Scientist: The site on this Streptomyces STAS domain-containing protein mixes leucines and a methionine with serines, threonines and charged groups. How can a minibinder cover the greasy parts without leaving buried polar groups unpaired?

The target is: MTTSPDAEPHAASPSPGPRRTVRLALTGDLDHDTCGDLLRQVRLALREHEGAEELRLDCGELGAVDSMGLSTLLQIHREACRDGIGFRLDDIGPVLKRLLDLTGTYEHLHASQGPTTAADGQHP

The starting binder, 67 residues long, is: SARELFRQVERAARRLIRRVRRRGGGSPRARIPVEALEDLLEFARARRGNPKALRAIAELFEEDLAQ

The predicted pose of the binder on its target:
Amino acid sequence: MTTSPDAEPHAASPSPGPRRTVRLALTGDLDHDTCGDLLRQVRLALREHEGAEELRLDCGELGAVDSMGLSTLLQIHREACRDGIGFRLDDIGPVLKRLLDLTGTYEHLHASQGPTTAADGQHP
Amino acid sequence: SARELFRQVERAARRLIRRVRRRGGGSPRARIPVEALEDLLEFARARRGNPKALRAIAELFEEDLAQ
């Protein structure tokens, strides 16, 4: 009566819950004085949330973004992509949106590495 | 003229990096701003064929230099 079918049942149990998302609110200016703190906060948050599938930065209270600030967003995006984590900016204000559009970084930052690809609202 | 725009980006980035290093006095905190600026320069290098993007990036660096 001993039918033990599986010797390695705990190897690949996918998480059945909703998508794991890490959210950080950006507040104040993003520049040479603050970029290091943001990078540290992002790295810590991702370490505290093992198995994160997406990182979302809320820009609703974000102040001015200069060349250093834009550079920092690119660096965070690159680190997330390296780890297979999706990246999104939420609540982008008009000044930042214009900067991202003009530099071509909006499309770059939202080129998902995950399964979500319906970014422009196309119907397929 | 995308080559000329990239040279403009590169020159502005180097000037800004020098200023950050000078003001930071070699401190480890100055390394993070320098690394960030180098990342934007590398992003621009990958877009050497895109004059709109290069112009916008050059203007961003130059505005920071004027501060």
């Amino acid at each position: 009566m001993t039918t033990s079918p599986d010797a390695e049942p705990h190897a690949a149990s996918p998480s059945p819950g909703p998508r794991r998302t890490v959210r950080l609110a950006l507040t104040g200016d993003l520049d040479h004085d603050t970029c290091g703190d943001l990078l540290r906060q992002v790295r810590l948050a991702l370490r505290e949330h093992e198995g994160a599938e997406e990182l979302r930065l809320d820009c609703g209270e974000l102040g001015a973004v200069d060349s250093m600030g834009l550079s920092t967003l690119l660096q965070i995006h690159r680190e997330a992509c390296r780890d297979g984590i999706g990246f999104r900016l939420d609540d982008i204000g008009p000044v930042l949106k214009r900067l991202l559009d003009l530099t071509g970084t909006y499309e770059h930052l939202h080129a998902s590495q995950g399964p979500t690809t319906a970014a422009d609202g196309q119907h397929p | 003229s995308a080559r000329e725009l990239f040279r403009q980006v590169e020159r502005a980035a180097r000037r800004l990096i020098r200023r950050v290093r000078r003001r930071g006095g070699g401190s480890p905190r100055a390394r993070i701003p320098v690394e960030a600026l180098e990342d934007l320069l590398e992003f621009a290098r990958a877009r050497r064929g895109n004059p709109k993007a290069l112009r916008a990036i050059a203007e961003l660096f130059e505005e920071d230099l004027a501060q």

Colleague: It approaches with its second and third helices. All structures and shifts in binding here are computed, and none has been checked by experiment.

Scientist: What does Lys52→Trp do in the binder's third helix?

Colleague: Predicted affinity is lower. Tryptophan, like lysine, only grazes target Leu102, and binder Ala53 loses its packing against target Thr103. The starting sequence remains the working design.

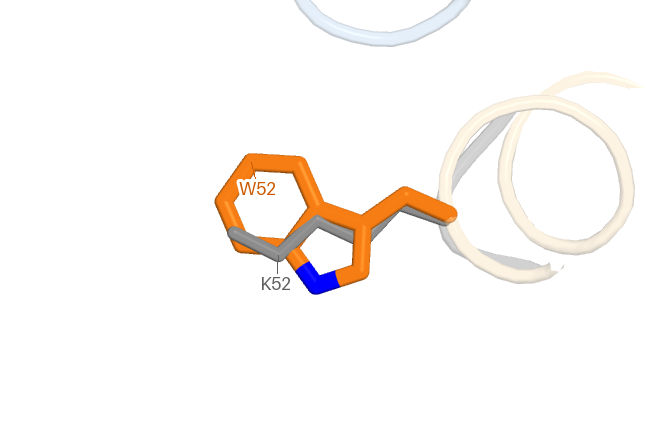
Lys52→Trp, old side chain gray and new orange, with no target residue (blue in other close-ups) near enough to draw. Only one of the repeated predictions is pictured each time, with dashes for its possible hydrogen bonds; the text follows the consensus of the predictions, so the two can differ.

Scientist: And Ala36→Asn with Leu40→His, in the second helix?

Colleague: The calculation strongly disfavors the pair. Ala36 and Leu40 both sit against target Ser71, with Leu40 also meeting Ser67 and Leu70. The mutant has no reliable placement. Burying polar groups may be costly, but neither change can be blamed alone.

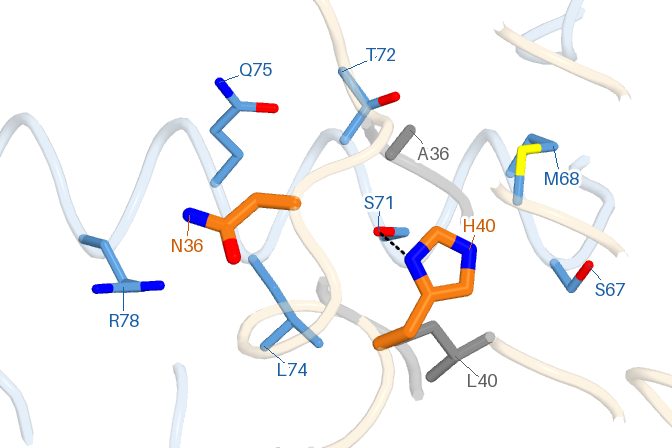
Ala36→Asn and Leu40→His, with target Ser67, Met68, Ser71 and Leu74.

Scientist: What about Arg47→Leu, further along that helix?

Colleague: It is predicted to diminish binding. Arginine only brushes target Thr103, Gly104 and His108, and the mutant's docking is uncertain, so the contacts offer little explanation.

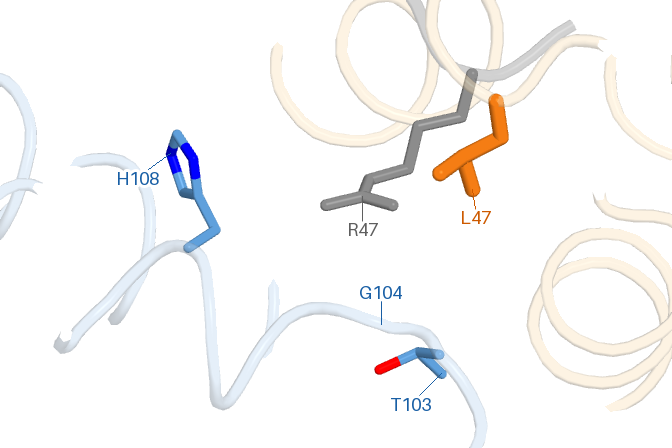
Arg47→Leu, with target Thr103, Gly104 and His108.

Scientist: Leu37→Val together with Asp39→Ser, also in the second helix?

Colleague: That is predicted to be roughly neutral, and it isn't kept. Valine still meets target Met68, which exchanges binder Pro33 for Leu16 as a neighbor. Serine gives up the salt bridge to target Arg78, suggesting that the bridge is dispensable or its loss is offset.

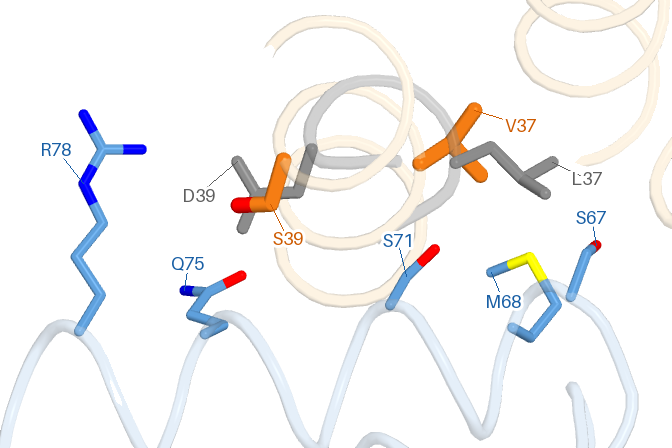
Leu37→Val and Asp39→Ser, with target Met68, Ser71, Gln75 and Arg78.

Scientist: How do Arg29→Asp and Glu35→Asp fare, earlier in that helix?

Colleague: Predicted affinity is higher, and both enter the working design. Position 29 loses a marginal contact with target Asp37, while position 35 gains one with target Gln75. Neither explains much; longer-range electrostatics may contribute.

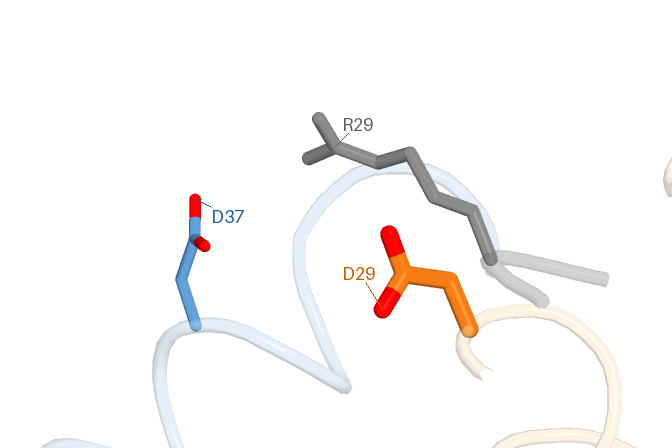
Arg29→Asp, with target Asp37.

Scientist: And Leu37→Val alone on that background?

Colleague: It is expected to reduce affinity, so leucine stays. Both side chains meet target Met68, and binder Leu16 and Pro33 gain contacts with target Met68 and His32, respectively. Perhaps the shorter, beta-branched valine fits less snugly or suits the helix less well.

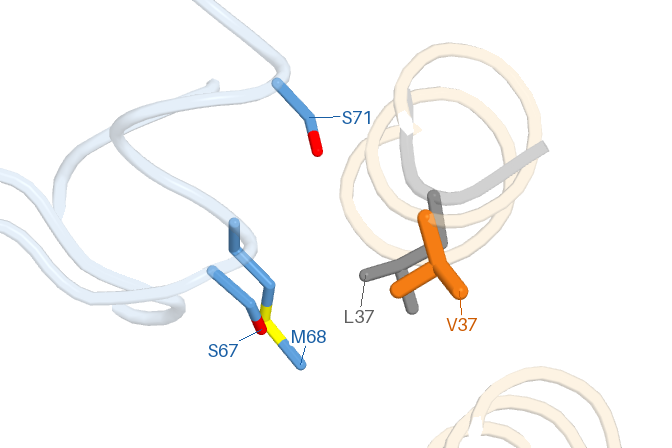
Leu37→Val, with target Ser67, Met68 and Ser71.

Scientist: What happens with Ala53→Ile in the third helix?

Colleague: It is predicted to boost binding and is carried forward. Alanine reaches only target Thr103, whereas isoleucine also covers Gly104, plausibly filling space beside a residue with no side chain. Binder Pro33 also gains packing against target His32.

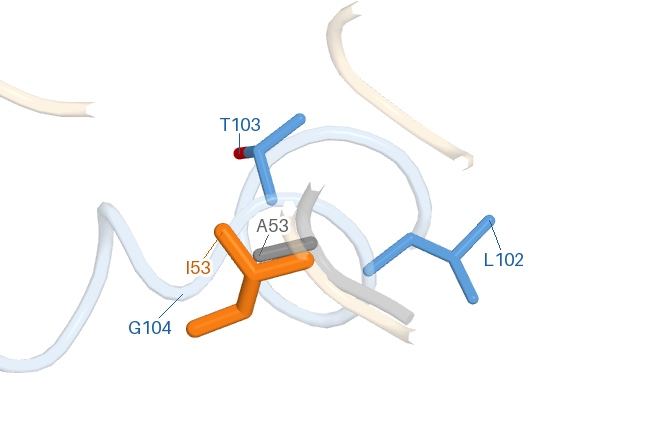
Ala53→Ile, with target Leu102, Thr103 and Gly104.

Scientist: Phe43→Asn, in the second helix?

Colleague: Predicted affinity is far lower. The ring lies against target Leu74, Thr105 and His108, while the small, polar asparagine merely skims Thr103 and Thr105. Binder Leu40 also loses target Ser71. This patch appears to need broad nonpolar cover.

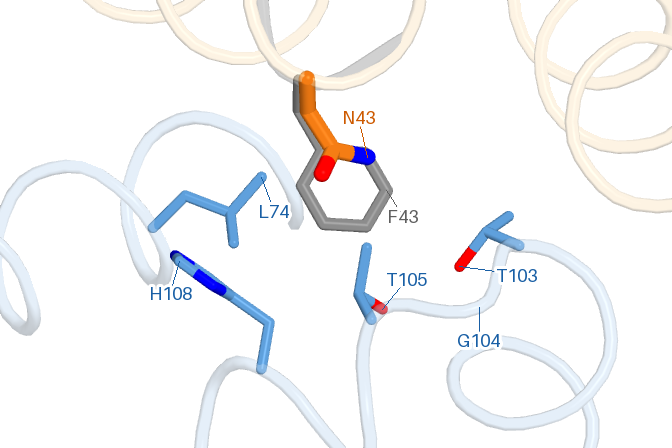
Phe43→Asn, with target Leu74, Thr103, Thr105 and His108.

Scientist: And Leu40→Asp, one turn away?

Colleague: It is predicted to be severely deleterious. Leucine nestles among target Leu70, Ser71 and Leu74, and with aspartate no dependable complex emerges. A carboxylate there would probably shed its water without finding a compensating charge.

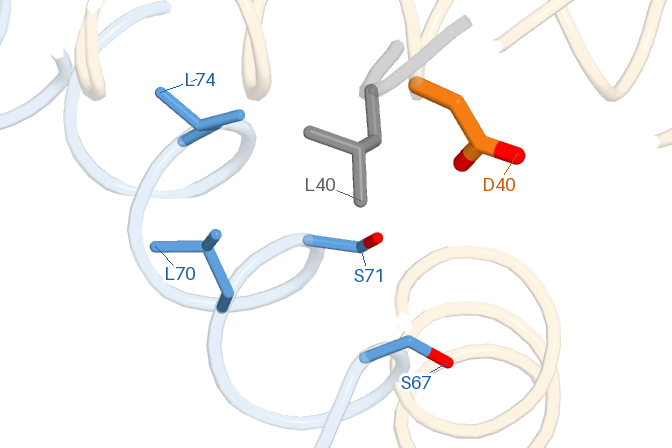
Leu40→Asp laid onto the earlier design's pose, with target Ser67, Leu70, Ser71 and Leu74.

Scientist: What does Ala56→His do in the third helix?

Colleague: The calculation disfavors it. Alanine touches target Leu102 and Thr103, but histidine keeps only Leu102. The ring may be too bulky to sit as closely as a methyl group.

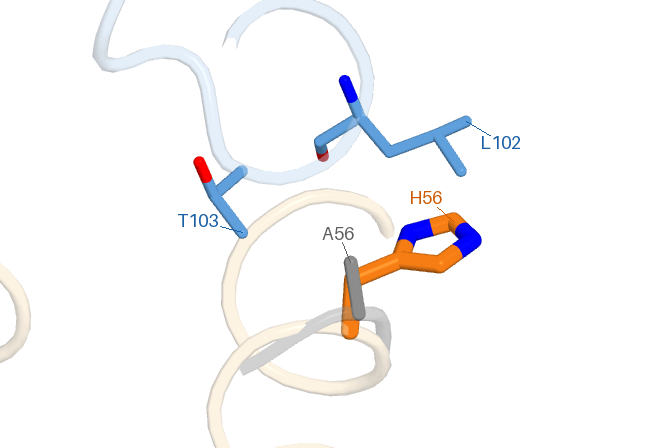
Ala56→His, with target Leu102 and Thr103.

Scientist: Suppose Val20→Asp, in the first helix, comes with Phe43→Met.

Colleague: The pair is expected to reduce affinity sharply. Valine contacts target His32, and phenylalanine covers its patch around target Leu74, but the mutant cannot be placed with confidence. The new charge, the missing ring or both could be responsible.

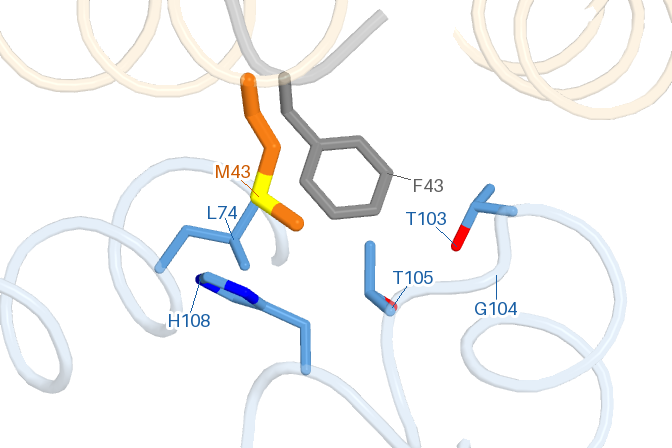
Phe43→Met, with target Leu74, Thr105 and His108.

Scientist: How about Ile53→Leu?

Colleague: Predicted affinity is lower, so isoleucine stays. Both isomers contact target Thr103 and Gly104, which leaves the difference unexplained, although the position of the branch may affect the fit.

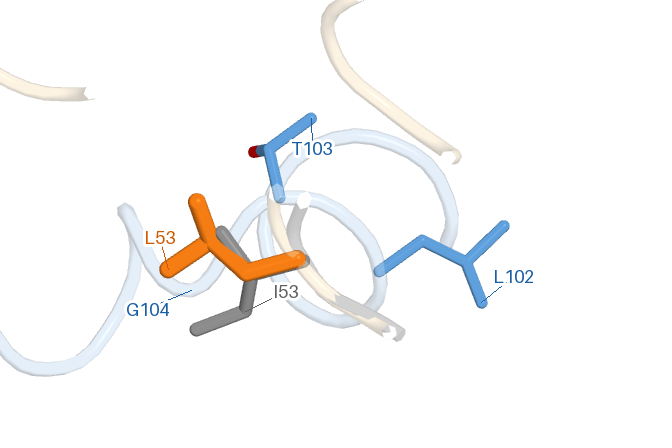
Ile53→Leu, with target Leu102, Thr103 and Gly104.

Scientist: Phe43→Glu combined with Arg47→Ser?

Colleague: This mutant is heavily disfavored by the calculation. It removes the ring and the arginine's glancing contact with target His108, and no trustworthy bound arrangement remains. Charge on a partly nonpolar patch is a likely cause, though the two effects aren't separated.

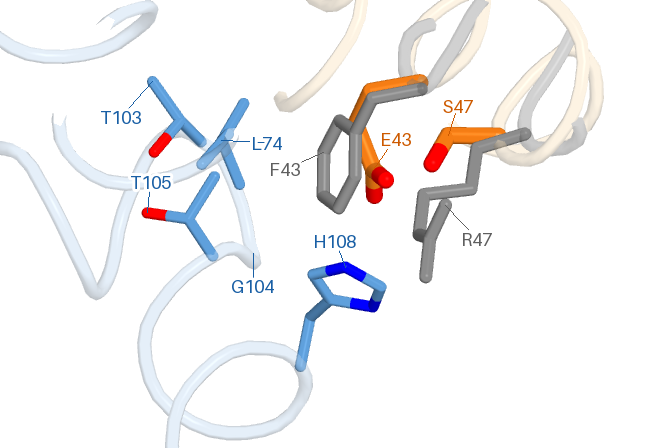
Phe43→Glu and Arg47→Ser laid onto the earlier design's pose, with target Leu74, Thr105 and His108.

Scientist: What about Pro33→Tyr in the second helix?

Colleague: It is predicted to diminish binding greatly. Tyrosine keeps proline's contacts with target His32 and Met68, adds Cys35 and hydrogen-bonds to the His32 backbone, while binder Val20 loses His32. Those contacts don't account for the drop; the large ring may be hard to accommodate.

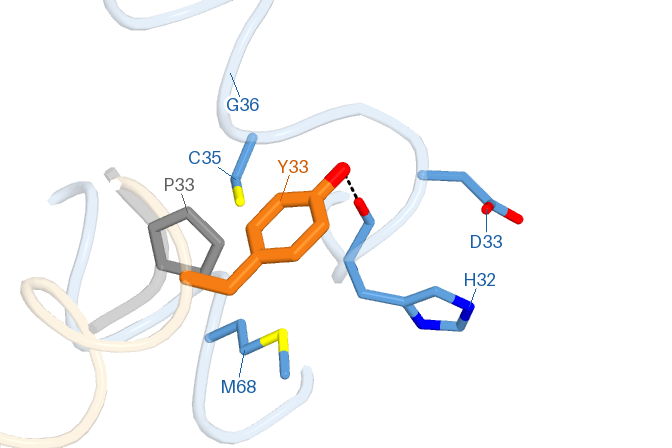
Pro33→Tyr, with target His32, Cys35 and Met68.

Scientist: And Pro33→Gln?

Colleague: That is predicted to be beneficial and joins the working design. Glutamine also contacts target His32 and Met68 and hydrogen-bonds to the His32 backbone, and binder Val20 again loses its contact. Since tyrosine makes that bond too, the advantage may lie in making it with a slimmer, more flexible side chain.

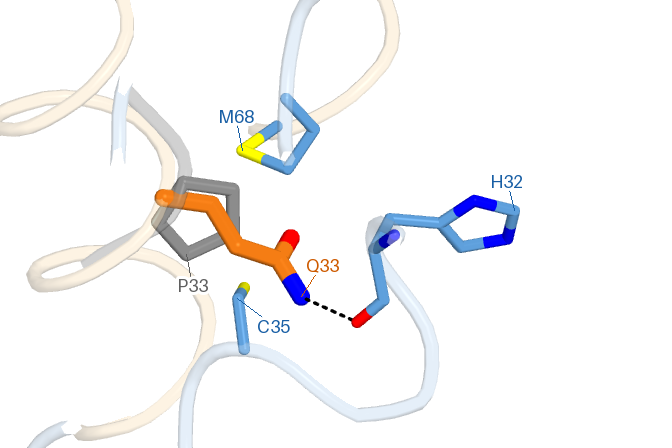
Pro33→Gln, with target His32, Cys35 and Met68.

Scientist: What follows from Gln33→His with Leu40→Val?

Colleague: Predicted affinity is much lower. Histidine loses the hydrogen bond and hardly reaches target His32 or Met68. Valine keeps target Ser71 but lets go of Ser67, Leu70 and Leu74, and binder Ala36 loses its backbone hydrogen bond to Ser71. Both changes plausibly contribute.

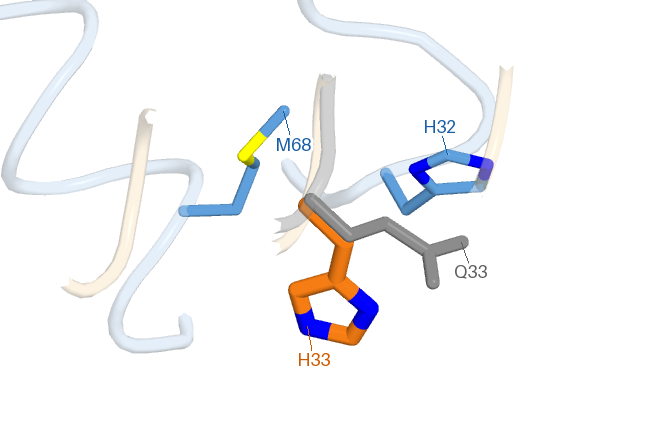
Gln33→His, with the old binder laid onto the new pose beside target His32 and Met68.

Scientist: Phe61→Leu, in the third helix?

Colleague: It is expected to enhance affinity and is retained. Either residue rests against target Ser67. Binder Asp39 gains packing with target Arg78, while binder Ala36 loses its hydrogen bond to target Ser71 and binder Leu40 loses target Leu70. The smaller side chain may let the helices settle differently, but the contacts give no clear reason.

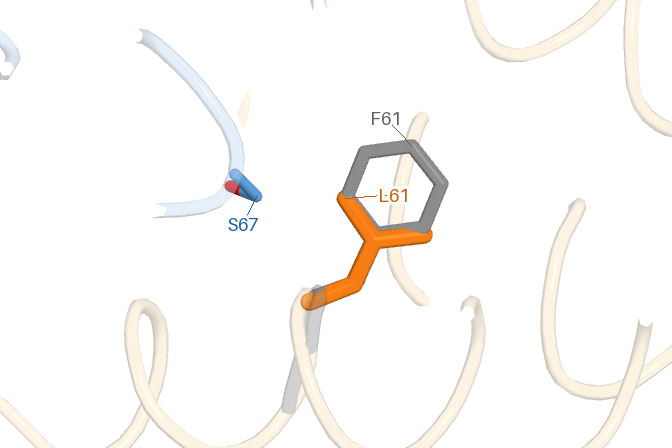
Phe61→Leu, with target Ser67.

Scientist: And Ala36→Gln?

Colleague: It is predicted to be strongly deleterious. Alanine touches just target Ser71; glutamine adds Cys35 and Met68 and hydrogen-bonds to Thr72 and Gln75. However, binder Leu40 loses target Leu74. The extra bulk may disturb nonpolar packing that is worth more than the new bonds.

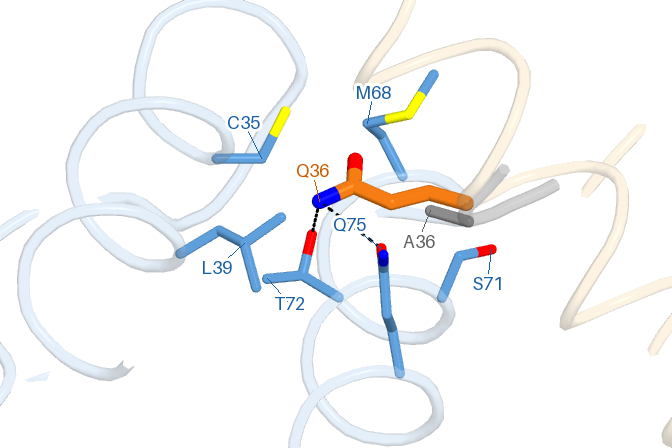
Ala36→Gln, with target Cys35, Met68, Ser71, Thr72 and Gln75.

Scientist: Which design comes out best overall?

Colleague: The one carrying Arg29→Asp, Pro33→Gln, Glu35→Asp, Ala53→Ile and Phe61→Leu: SARELFRQVERAARRLIRRVRRRGGGSPDARIQVDALEDLLEFARARRGNPKILRAIAELLEEDLAQ

Its predicted affinity is far higher than the starting design's, and the modelled interface is confident. In it, binder Asp29 forms a salt bridge with target Arg40, a pairing not seen when that change first appears.

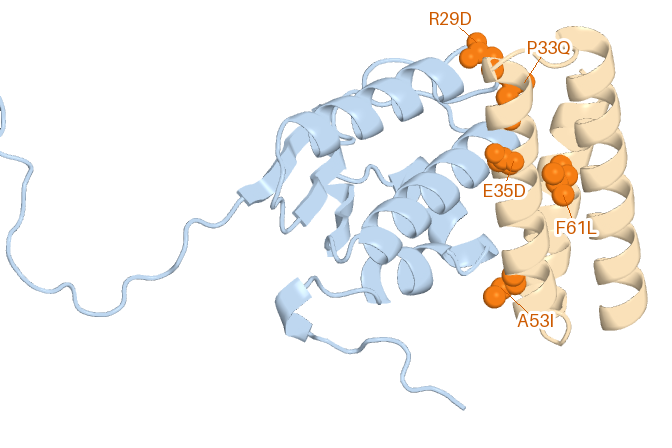
The final complex, target pale blue and binder pale orange, with side chains that differ from the start as orange spheres.

Scientist: So what does this target want from a binder?

Colleague: The predictions favor a nonpolar center: binder Leu40 against target Ser71 and Leu74, the Phe43 ring over target Leu74, Thr105 and His108, and Leu37 on target Met68. In the third helix they prefer isoleucine at 53, over target Thr103 and Gly104, and leucine at 61, beside target Ser67. Binder Ile57, Leu60 and Asp64 also line the interface, but no mutant tests them.

Toward the edge, they favor a flexible glutamine at 33 reaching the target's His32 backbone, and aspartates at 29 and 35, judged only as a pair. They disfavor polar or charged replacements at 40 and 43, tyrosine at 33, and larger polar residues in place of the alanines at 36 and 56. Extra contacts appear to help only when the side chain making them fits the available space.